The target is the putative DNA-binding protein YizB from Actinomycetes.

Target sequence: MDSDRRGQWLRGVLDICVLALLSKGESYGYQLAQALDAAGVGPIQGGTLYPVLLRLQKTGLVTAQWREGNAGPARKYYRLTDDGHAALRAGGSAWLTFVQPVNDIVTKGVTR

Starting minibinder sequence: QLPRFNVEGMDYDELFFYALDILIDADDDIDEEALENIDTEEDLLDFARNNATGPFARYLYEIFEEIRRR

Predicted starting complex, target first:
Amino acid sequence: MDSDRRGQWLRGVLDICVLALLSKGESYGYQLAQALDAAGVGPIQGGTLYPVLLRLQKTGLVTAQWREGNAGPARKYYRLTDDGHAALRAGGSAWLTFVQPVNDIVTKGVTR
Amino acid sequence: QLPRFNVEGMDYDELFFYALDILIDADDDIDEEALENIDTEEDLLDFARNNATGPFARYLYEIFEEIRRR
């Protein structure tokens, strides 16, 4: 039950989280999932993350390219486009503005 | 096209993500809904069996058989 609720919340914000992580440099899917988990948003399943990556790619906000590793496997690296950077600035700012009053309402409800 | 994947050293979770990256390149028509329904290796294998073509589908199958042997 709680995993369903978190999944519902994540569908609304995971794209912004992914854009933000990629703003620091290109990354591959598993590495993104590890970063989300380390930040306390995860664990993120592939069936949760990859629909977001596909949408971001198809809408032109990220691009993906296979790159060979030095001694390891080739990886599919995702990186922001210029439109991706713009989407992060706009969507990220909108989210940060929106979430503050929601948190205030919820906090008063659970703490009295 | 990545015909010679080296997956040595990947655990199951990493390999599952890796397989999803490959699957997206193997099926030009794949969409978000299809990906949302892939939670297990069996889901992935079933999808690949029904939708992915040629060596990508077989490669995904071989990857998951390798995981099971470990």

Every structure and outcome here is a computed prediction, untested by experiment.

The first mutant carries L35I and E36Y, and it scores below the starting design, which remains the baseline. In the binder's second helix, I35 meets the same target residues as the leucine: Y50, P51 and L54. Y36 keeps the contact with target P51 and adds a hydrogen bond to target R11. These contacts do not explain the loss, although β-branched isoleucine may suit the helix less well.

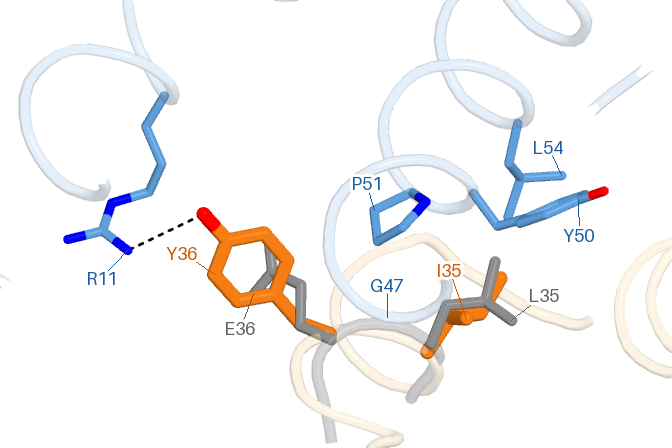
L35I and E36Y near target R11, Y50, P51 and L54, with old side chains gray, new ones orange and target residues blue. Only one of the repeated predictions is pictured each time, with dashes for its possible hydrogen bonds; the description keeps to bonds found in a majority of the models.

Y18F, L20K and D21A, all in the first helix, give a large predicted loss. In the baseline, binder Y18 hydrogen-bonds to the backbone of target A74, L20 rests on target G46 and Y50, and D21 hydrogen-bonds to target Y50 and Y78. The mutant cannot be placed reliably on the target. Removing hydrogen-bonding groups and putting a charge into a nonpolar contact could both contribute.

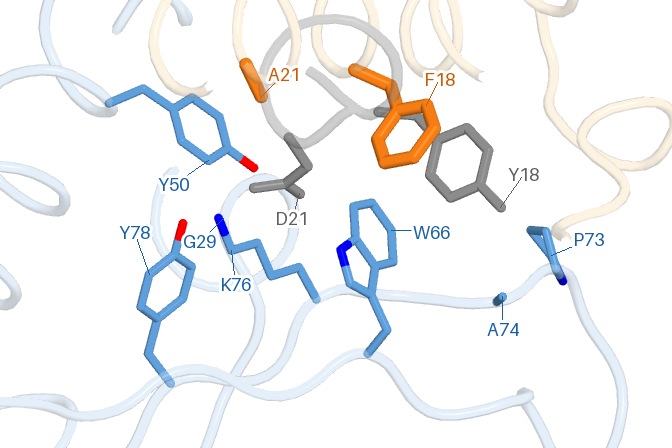
D21A and Y18F with target Y50, W66, A74, K76 and Y78.

With L2V, E14W and D21Y, the modelled interaction gets much weaker. Binder L2 has no stable contact, but E14 forms a salt bridge with target R75, and D21 sits among target Y50, W66, K76 and Y78. Bulky aromatics replace both acids, plausibly costing polar bonds and crowding the site, though no dependable binding geometry emerges to show this.

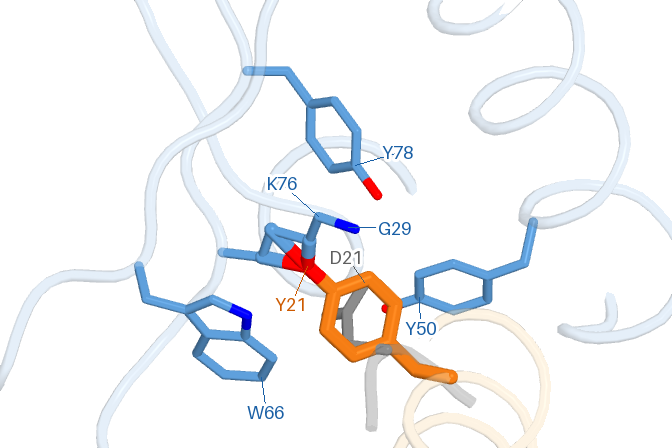
D21Y among target Y50, W66, K76 and Y78.

The pair I30M and E32Q is disfavored by the calculation. Binder M30, in a loop, keeps the backbone hydrogen bond to target K58 and gains contact with L54. Binder Q32 still lies against target P51 and R55, but its neutral amide cannot form the glutamate's salt bridge with R55. That missing charge is a likely cause.

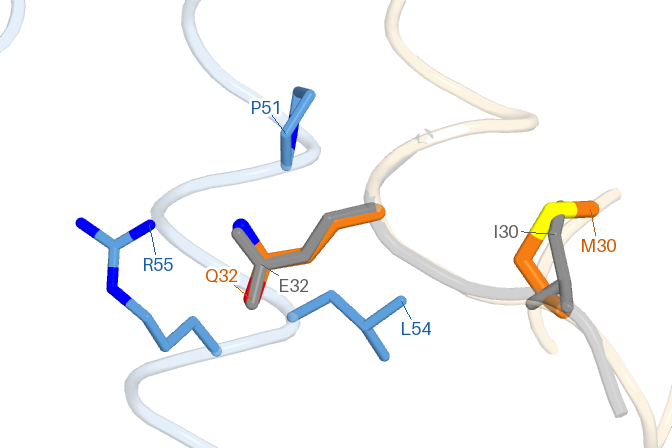
E32Q and I30M beside target P51, L54 and R55.

Combining D25W with D28E brings a predicted loss. Binder D25, in the first helix, hydrogen-bonds to target W66 and pairs with the charge of K76, whereas the tryptophan only leans on W66. Binder position 28 grazes target K58 with either acid, so the lost polar bonds probably matter more.

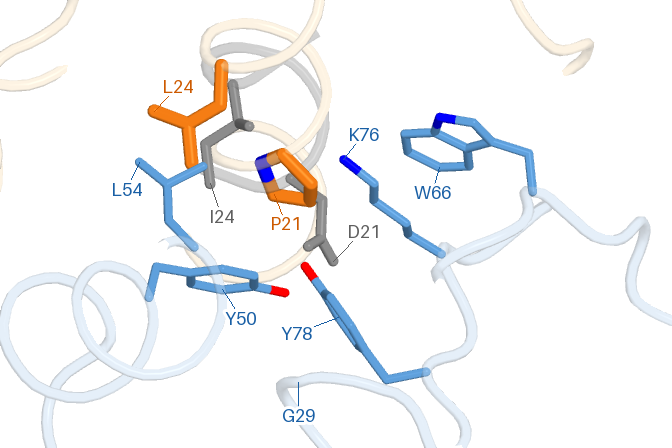
D25W and D28E with target W66 and K76.

The mutant with Y18A, D28G and R58E scores level with the baseline and is not kept. Alanine gives up binder Y18's contacts with target W66 and A74, and neither of the other new residues holds onto the target. Elsewhere, binder D11 gains a hydrogen bond to target Y30 and F17 reaches target G29, while I30 loses its bond to target K58. Either the tyrosine contributes little or the gains offset its removal.

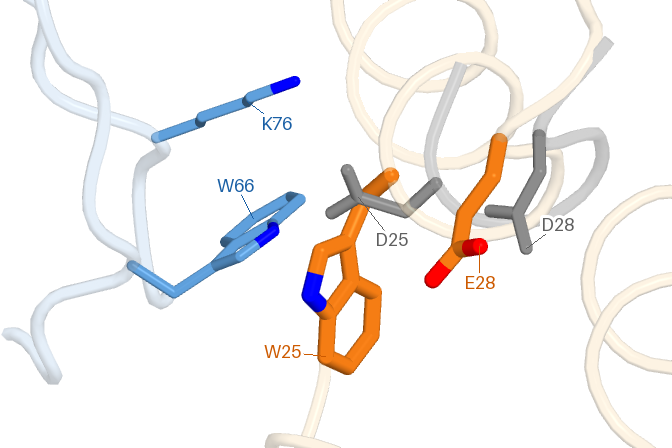
Y18A next to target W66, P73 and A74.

L2F, E14K and I30V together weaken the modelled interaction. Binder F2 makes no lasting contact, and V30 preserves the backbone bond to target K58. Binder K14 still touches target Y30, but a positive side chain now replaces the acid that paired with target R75, which suggests that the charge reversal is responsible.

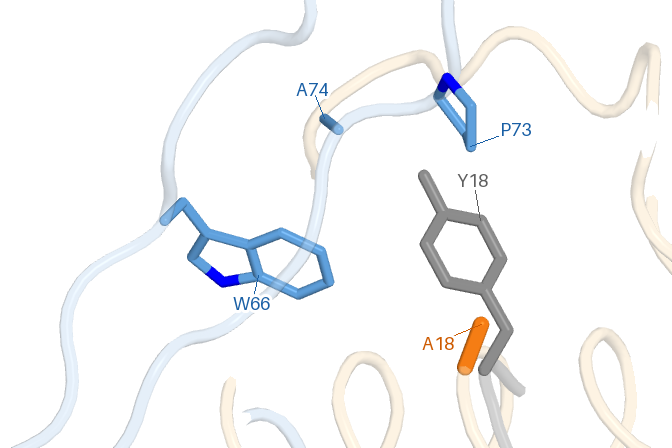
E14K beside target Y30 and R75.

E14Q with I38V scores below the baseline. Binder loop residue 38 only brushes target G47 in either form. Glutamine is close to glutamate in size and keeps the contact with target Y30, yet the salt bridge to R75 disappears. Read alongside E14K, this points to a need for negative charge at binder position 14.

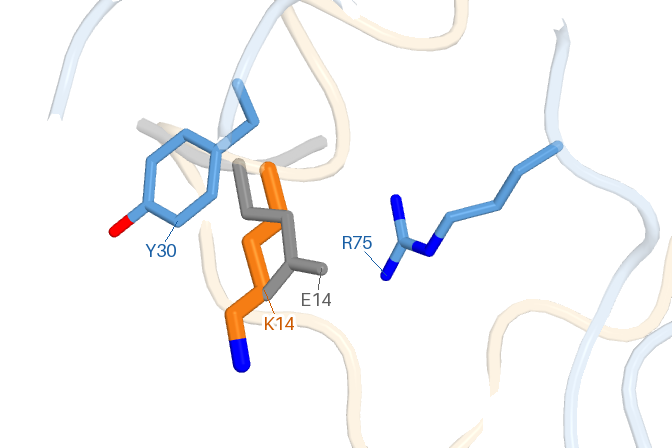
E14Q beside target Y30 and R75.

Correction of figure order aside, the comparison stands.

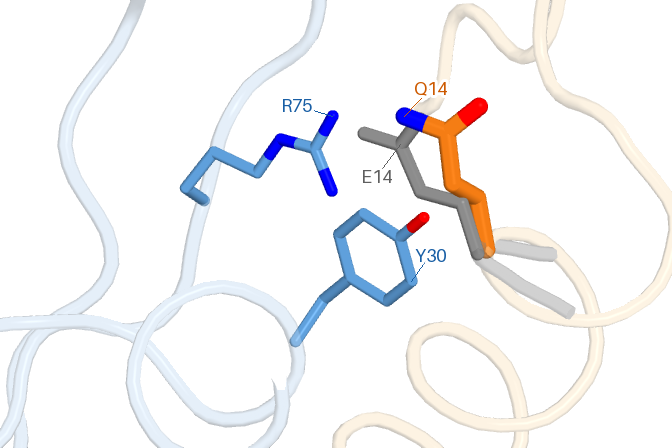
E14Q with target Y30 and R75.

The replacements L15F, D28K and D39N yield a predicted gain, and all three enter the baseline. Binder D39 hardly reaches target Q45, whereas N39 settles against it and hydrogen-bonds to the backbone of G47. Unlike a carboxylate, an amide can donate a hydrogen bond, which may help seat this loop. Binder I38 also gains a backbone bond with target G47 and D13 meets target Y30, while F5 and I30 lose their contacts. Neither F15 nor K28 steadily touches the target, so N39 is the most visible candidate, but its effect is not isolated.

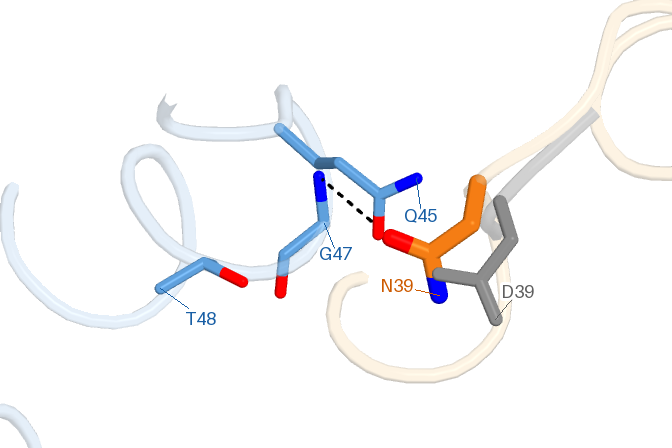
D39N near target Q45, G47 and T48.

Adding I22Y, E32D and E36S leaves the prediction essentially unchanged, and the baseline stays. Binder positions 22 and 36 loosen their contacts with target W66 and P51, respectively, and Y18 loses its bond to target A74. The shorter D32 gives up packing but retains the salt bridge with target R55, consistent with charge mattering more than length there.

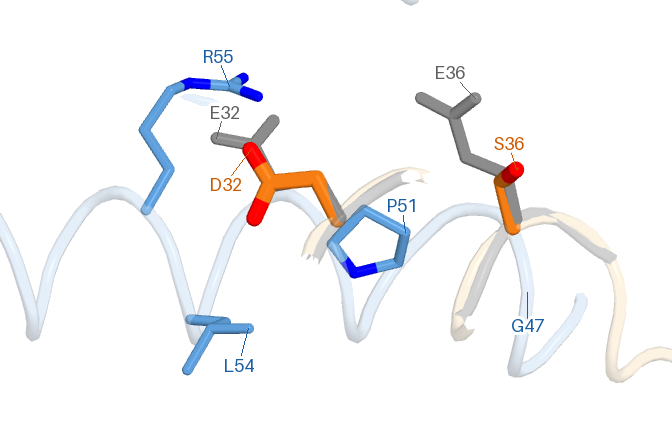
E32D and E36S with target G47, P51, L54 and R55.

L2A with L35K is strongly disfavored by the calculation. Binder L2 has no regular partner, while L35 covers a nonpolar patch formed by target Y50, P51 and L54. The mutant has no trustworthy bound arrangement. A reasonable inference is that burying a charged lysine on this patch costs too much.

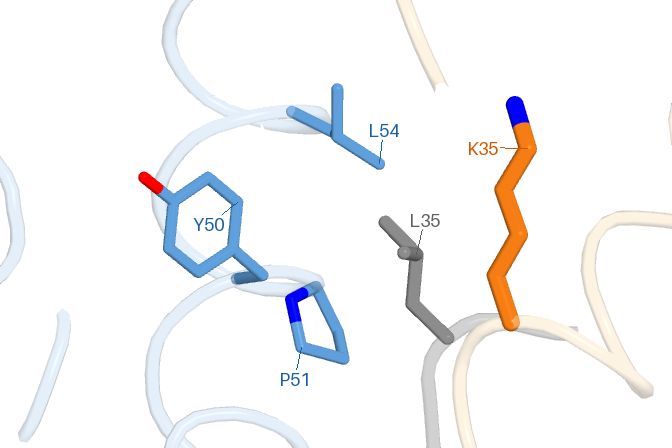
L35K facing target Y50, P51 and L54.

With E14D and I22R, the modelled interaction gets stronger, and both replacements join the baseline. Binder D14 keeps the contact with target Y30 and the salt bridge with R75, and binder R22 lies on target W66 as the isoleucine does. Binder Y18 loses its hydrogen bond to target A74. A less flexible acid or an arginine beside an aromatic ring might help, but the contacts alone do not account for the gain.

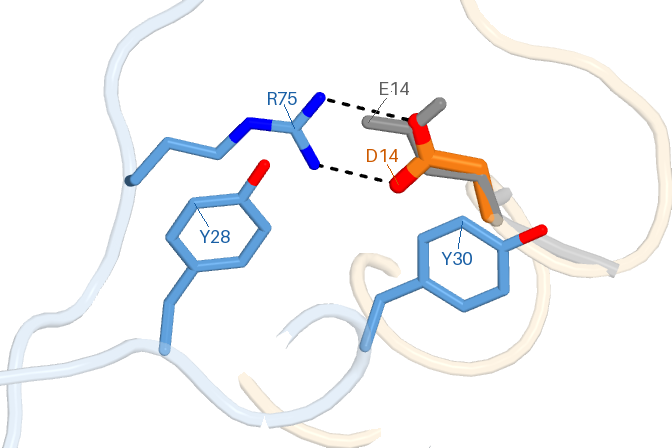
E14D with target Y28, Y30 and R75.

Y12E and D14E make no appreciable difference to the prediction and are left behind. Binder position 12 has no stable contact in either form. Glutamate at 14 engages target Y30 and R75 just as aspartate does, although binder D13 slips off Y30. Either acid appears to serve.

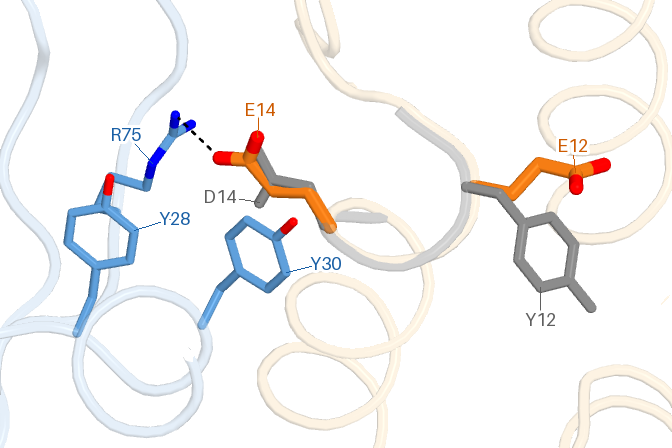
D14E and Y12E with target Y28, Y30 and R75.

The mutant carrying D14E, Y18N and E65D scores about even with the baseline, which stands. The salt bridge to target R75 persists, and binder N18 touches target W66 while restoring the hydrogen bond to the A74 backbone. Binder I38, however, loses its bond with target G47. Position 65, in the binder's fourth helix, stays out of the interface.

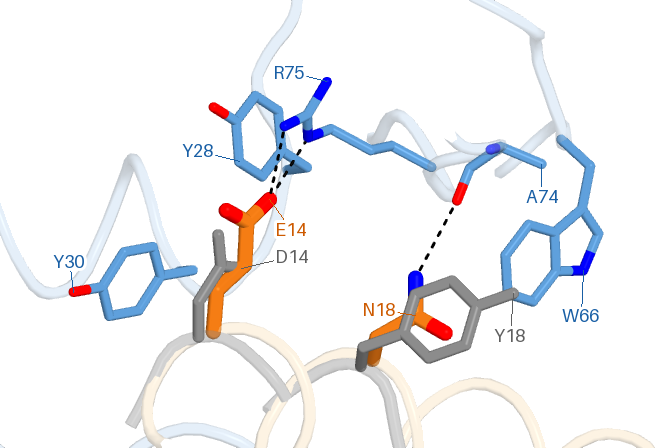
D14E and Y18N near target Y30, W66, A74 and R75.

D14E and Y18N, now without E65D, are neither favored nor disfavored, and are not adopted. Binder E14 again pairs with target R75 and N18 again bonds to target A74, this time with no loss at I38. An additional hydrogen bond need not improve a design, perhaps because it merely replaces one to water.

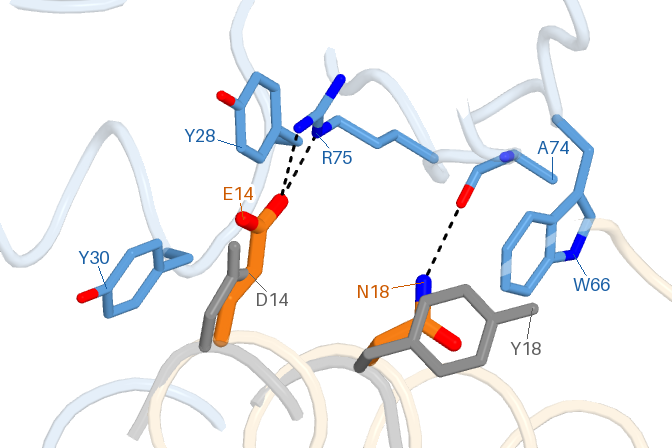
The pair D14E and Y18N with target Y30, W66, A74 and R75.

R4P, D11T and Y18T produce a predicted loss. Binder T18 keeps the contact with target W66, loop residue 11 still skims target Y30, and loop residue 4 remains without a steady partner. The contacts offer no explanation here.

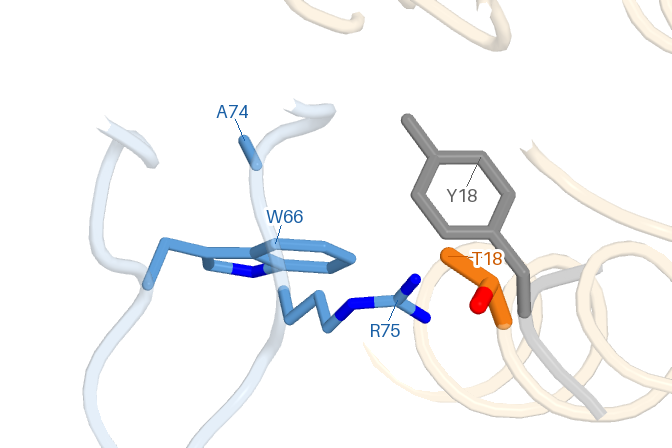
Y18T near target W66, A74 and R75.

When Y18T is paired with R22L, the mutant scores on a par with the baseline and is set aside. Both positions still touch target W66. Contacts shift elsewhere, with gains at binder F5, M10 and F17 and losses at N6, I24 and I38. Threonine is tolerated in this setting, so the preceding loss may owe more to R4P or D11T.

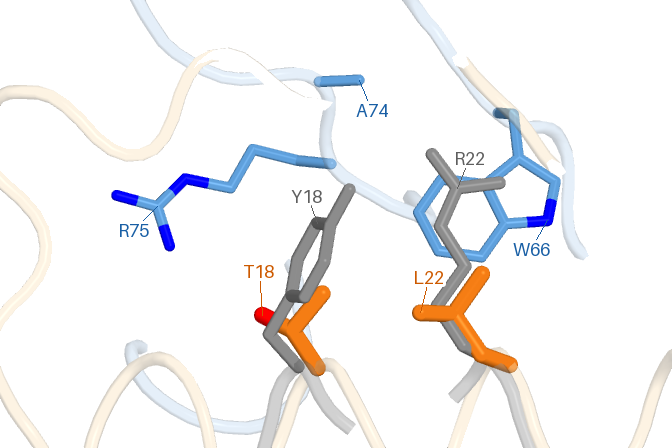
Y18T and R22L near target W66, A74 and R75.

E8N with D21G scores far below the baseline. Binder E8 has only a glancing contact with target A71 and P73 to lose. Glycine at 21, in contrast, forfeits the hydrogen bonds to target Y50 and Y78 and most of the surrounding packing, and it may also destabilize the helix. Every mutant that replaces D21 suffers a large predicted loss, which implicates this residue even though it is never changed alone.

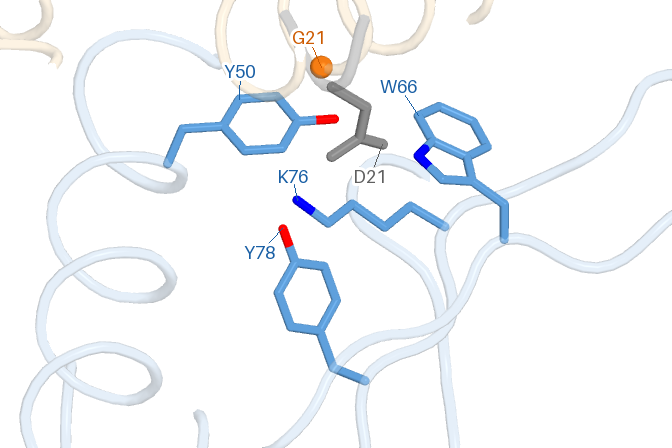
D21G among target Y50, W66, K76 and Y78.

The best design overall carries E14D, L15F, I22R, D28K and D39N. It scores far above the starting design, and its interface is predicted with confidence.

Final sequence: QLPRFNVEGMDYDDFFFYALDRLIDADKDIDEEALENINTEEDLLDFARNNATGPFARYLYEIFEEIRRR

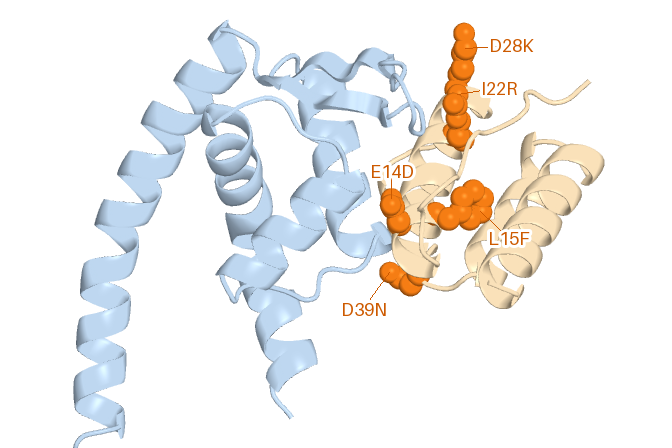
The whole final complex, with the target pale blue, the binder pale orange and side chains that differ from the start as orange spheres.

Against YizB, the predictions favor a binder that combines nonpolar packing around target Y50 with well-placed acids. In the first helix, they favor aspartate at 21 for target Y50 and Y78, aspartate at 25 for target W66 and K76, and either acid at 14 for target R75. Binder F17, L20 and I24 supply packing on target Y50, though their individual importance is untested. In the second helix, the preference is for an acid at 32 facing target R55 and leucine at 35 on target Y50, P51 and L54.

Binder N39, bonding to the target's G47 backbone, and R22, lying on target W66, each belong to a favored combination, while binder positions 18 and 22 accept varied side chains. Since the replacements come in groups, these assignments remain inferences. The calculation disfavors designs that replace D21, remove the negative charge at 14, 25 or 32, or put lysine into the nonpolar contacts at 20 or 35.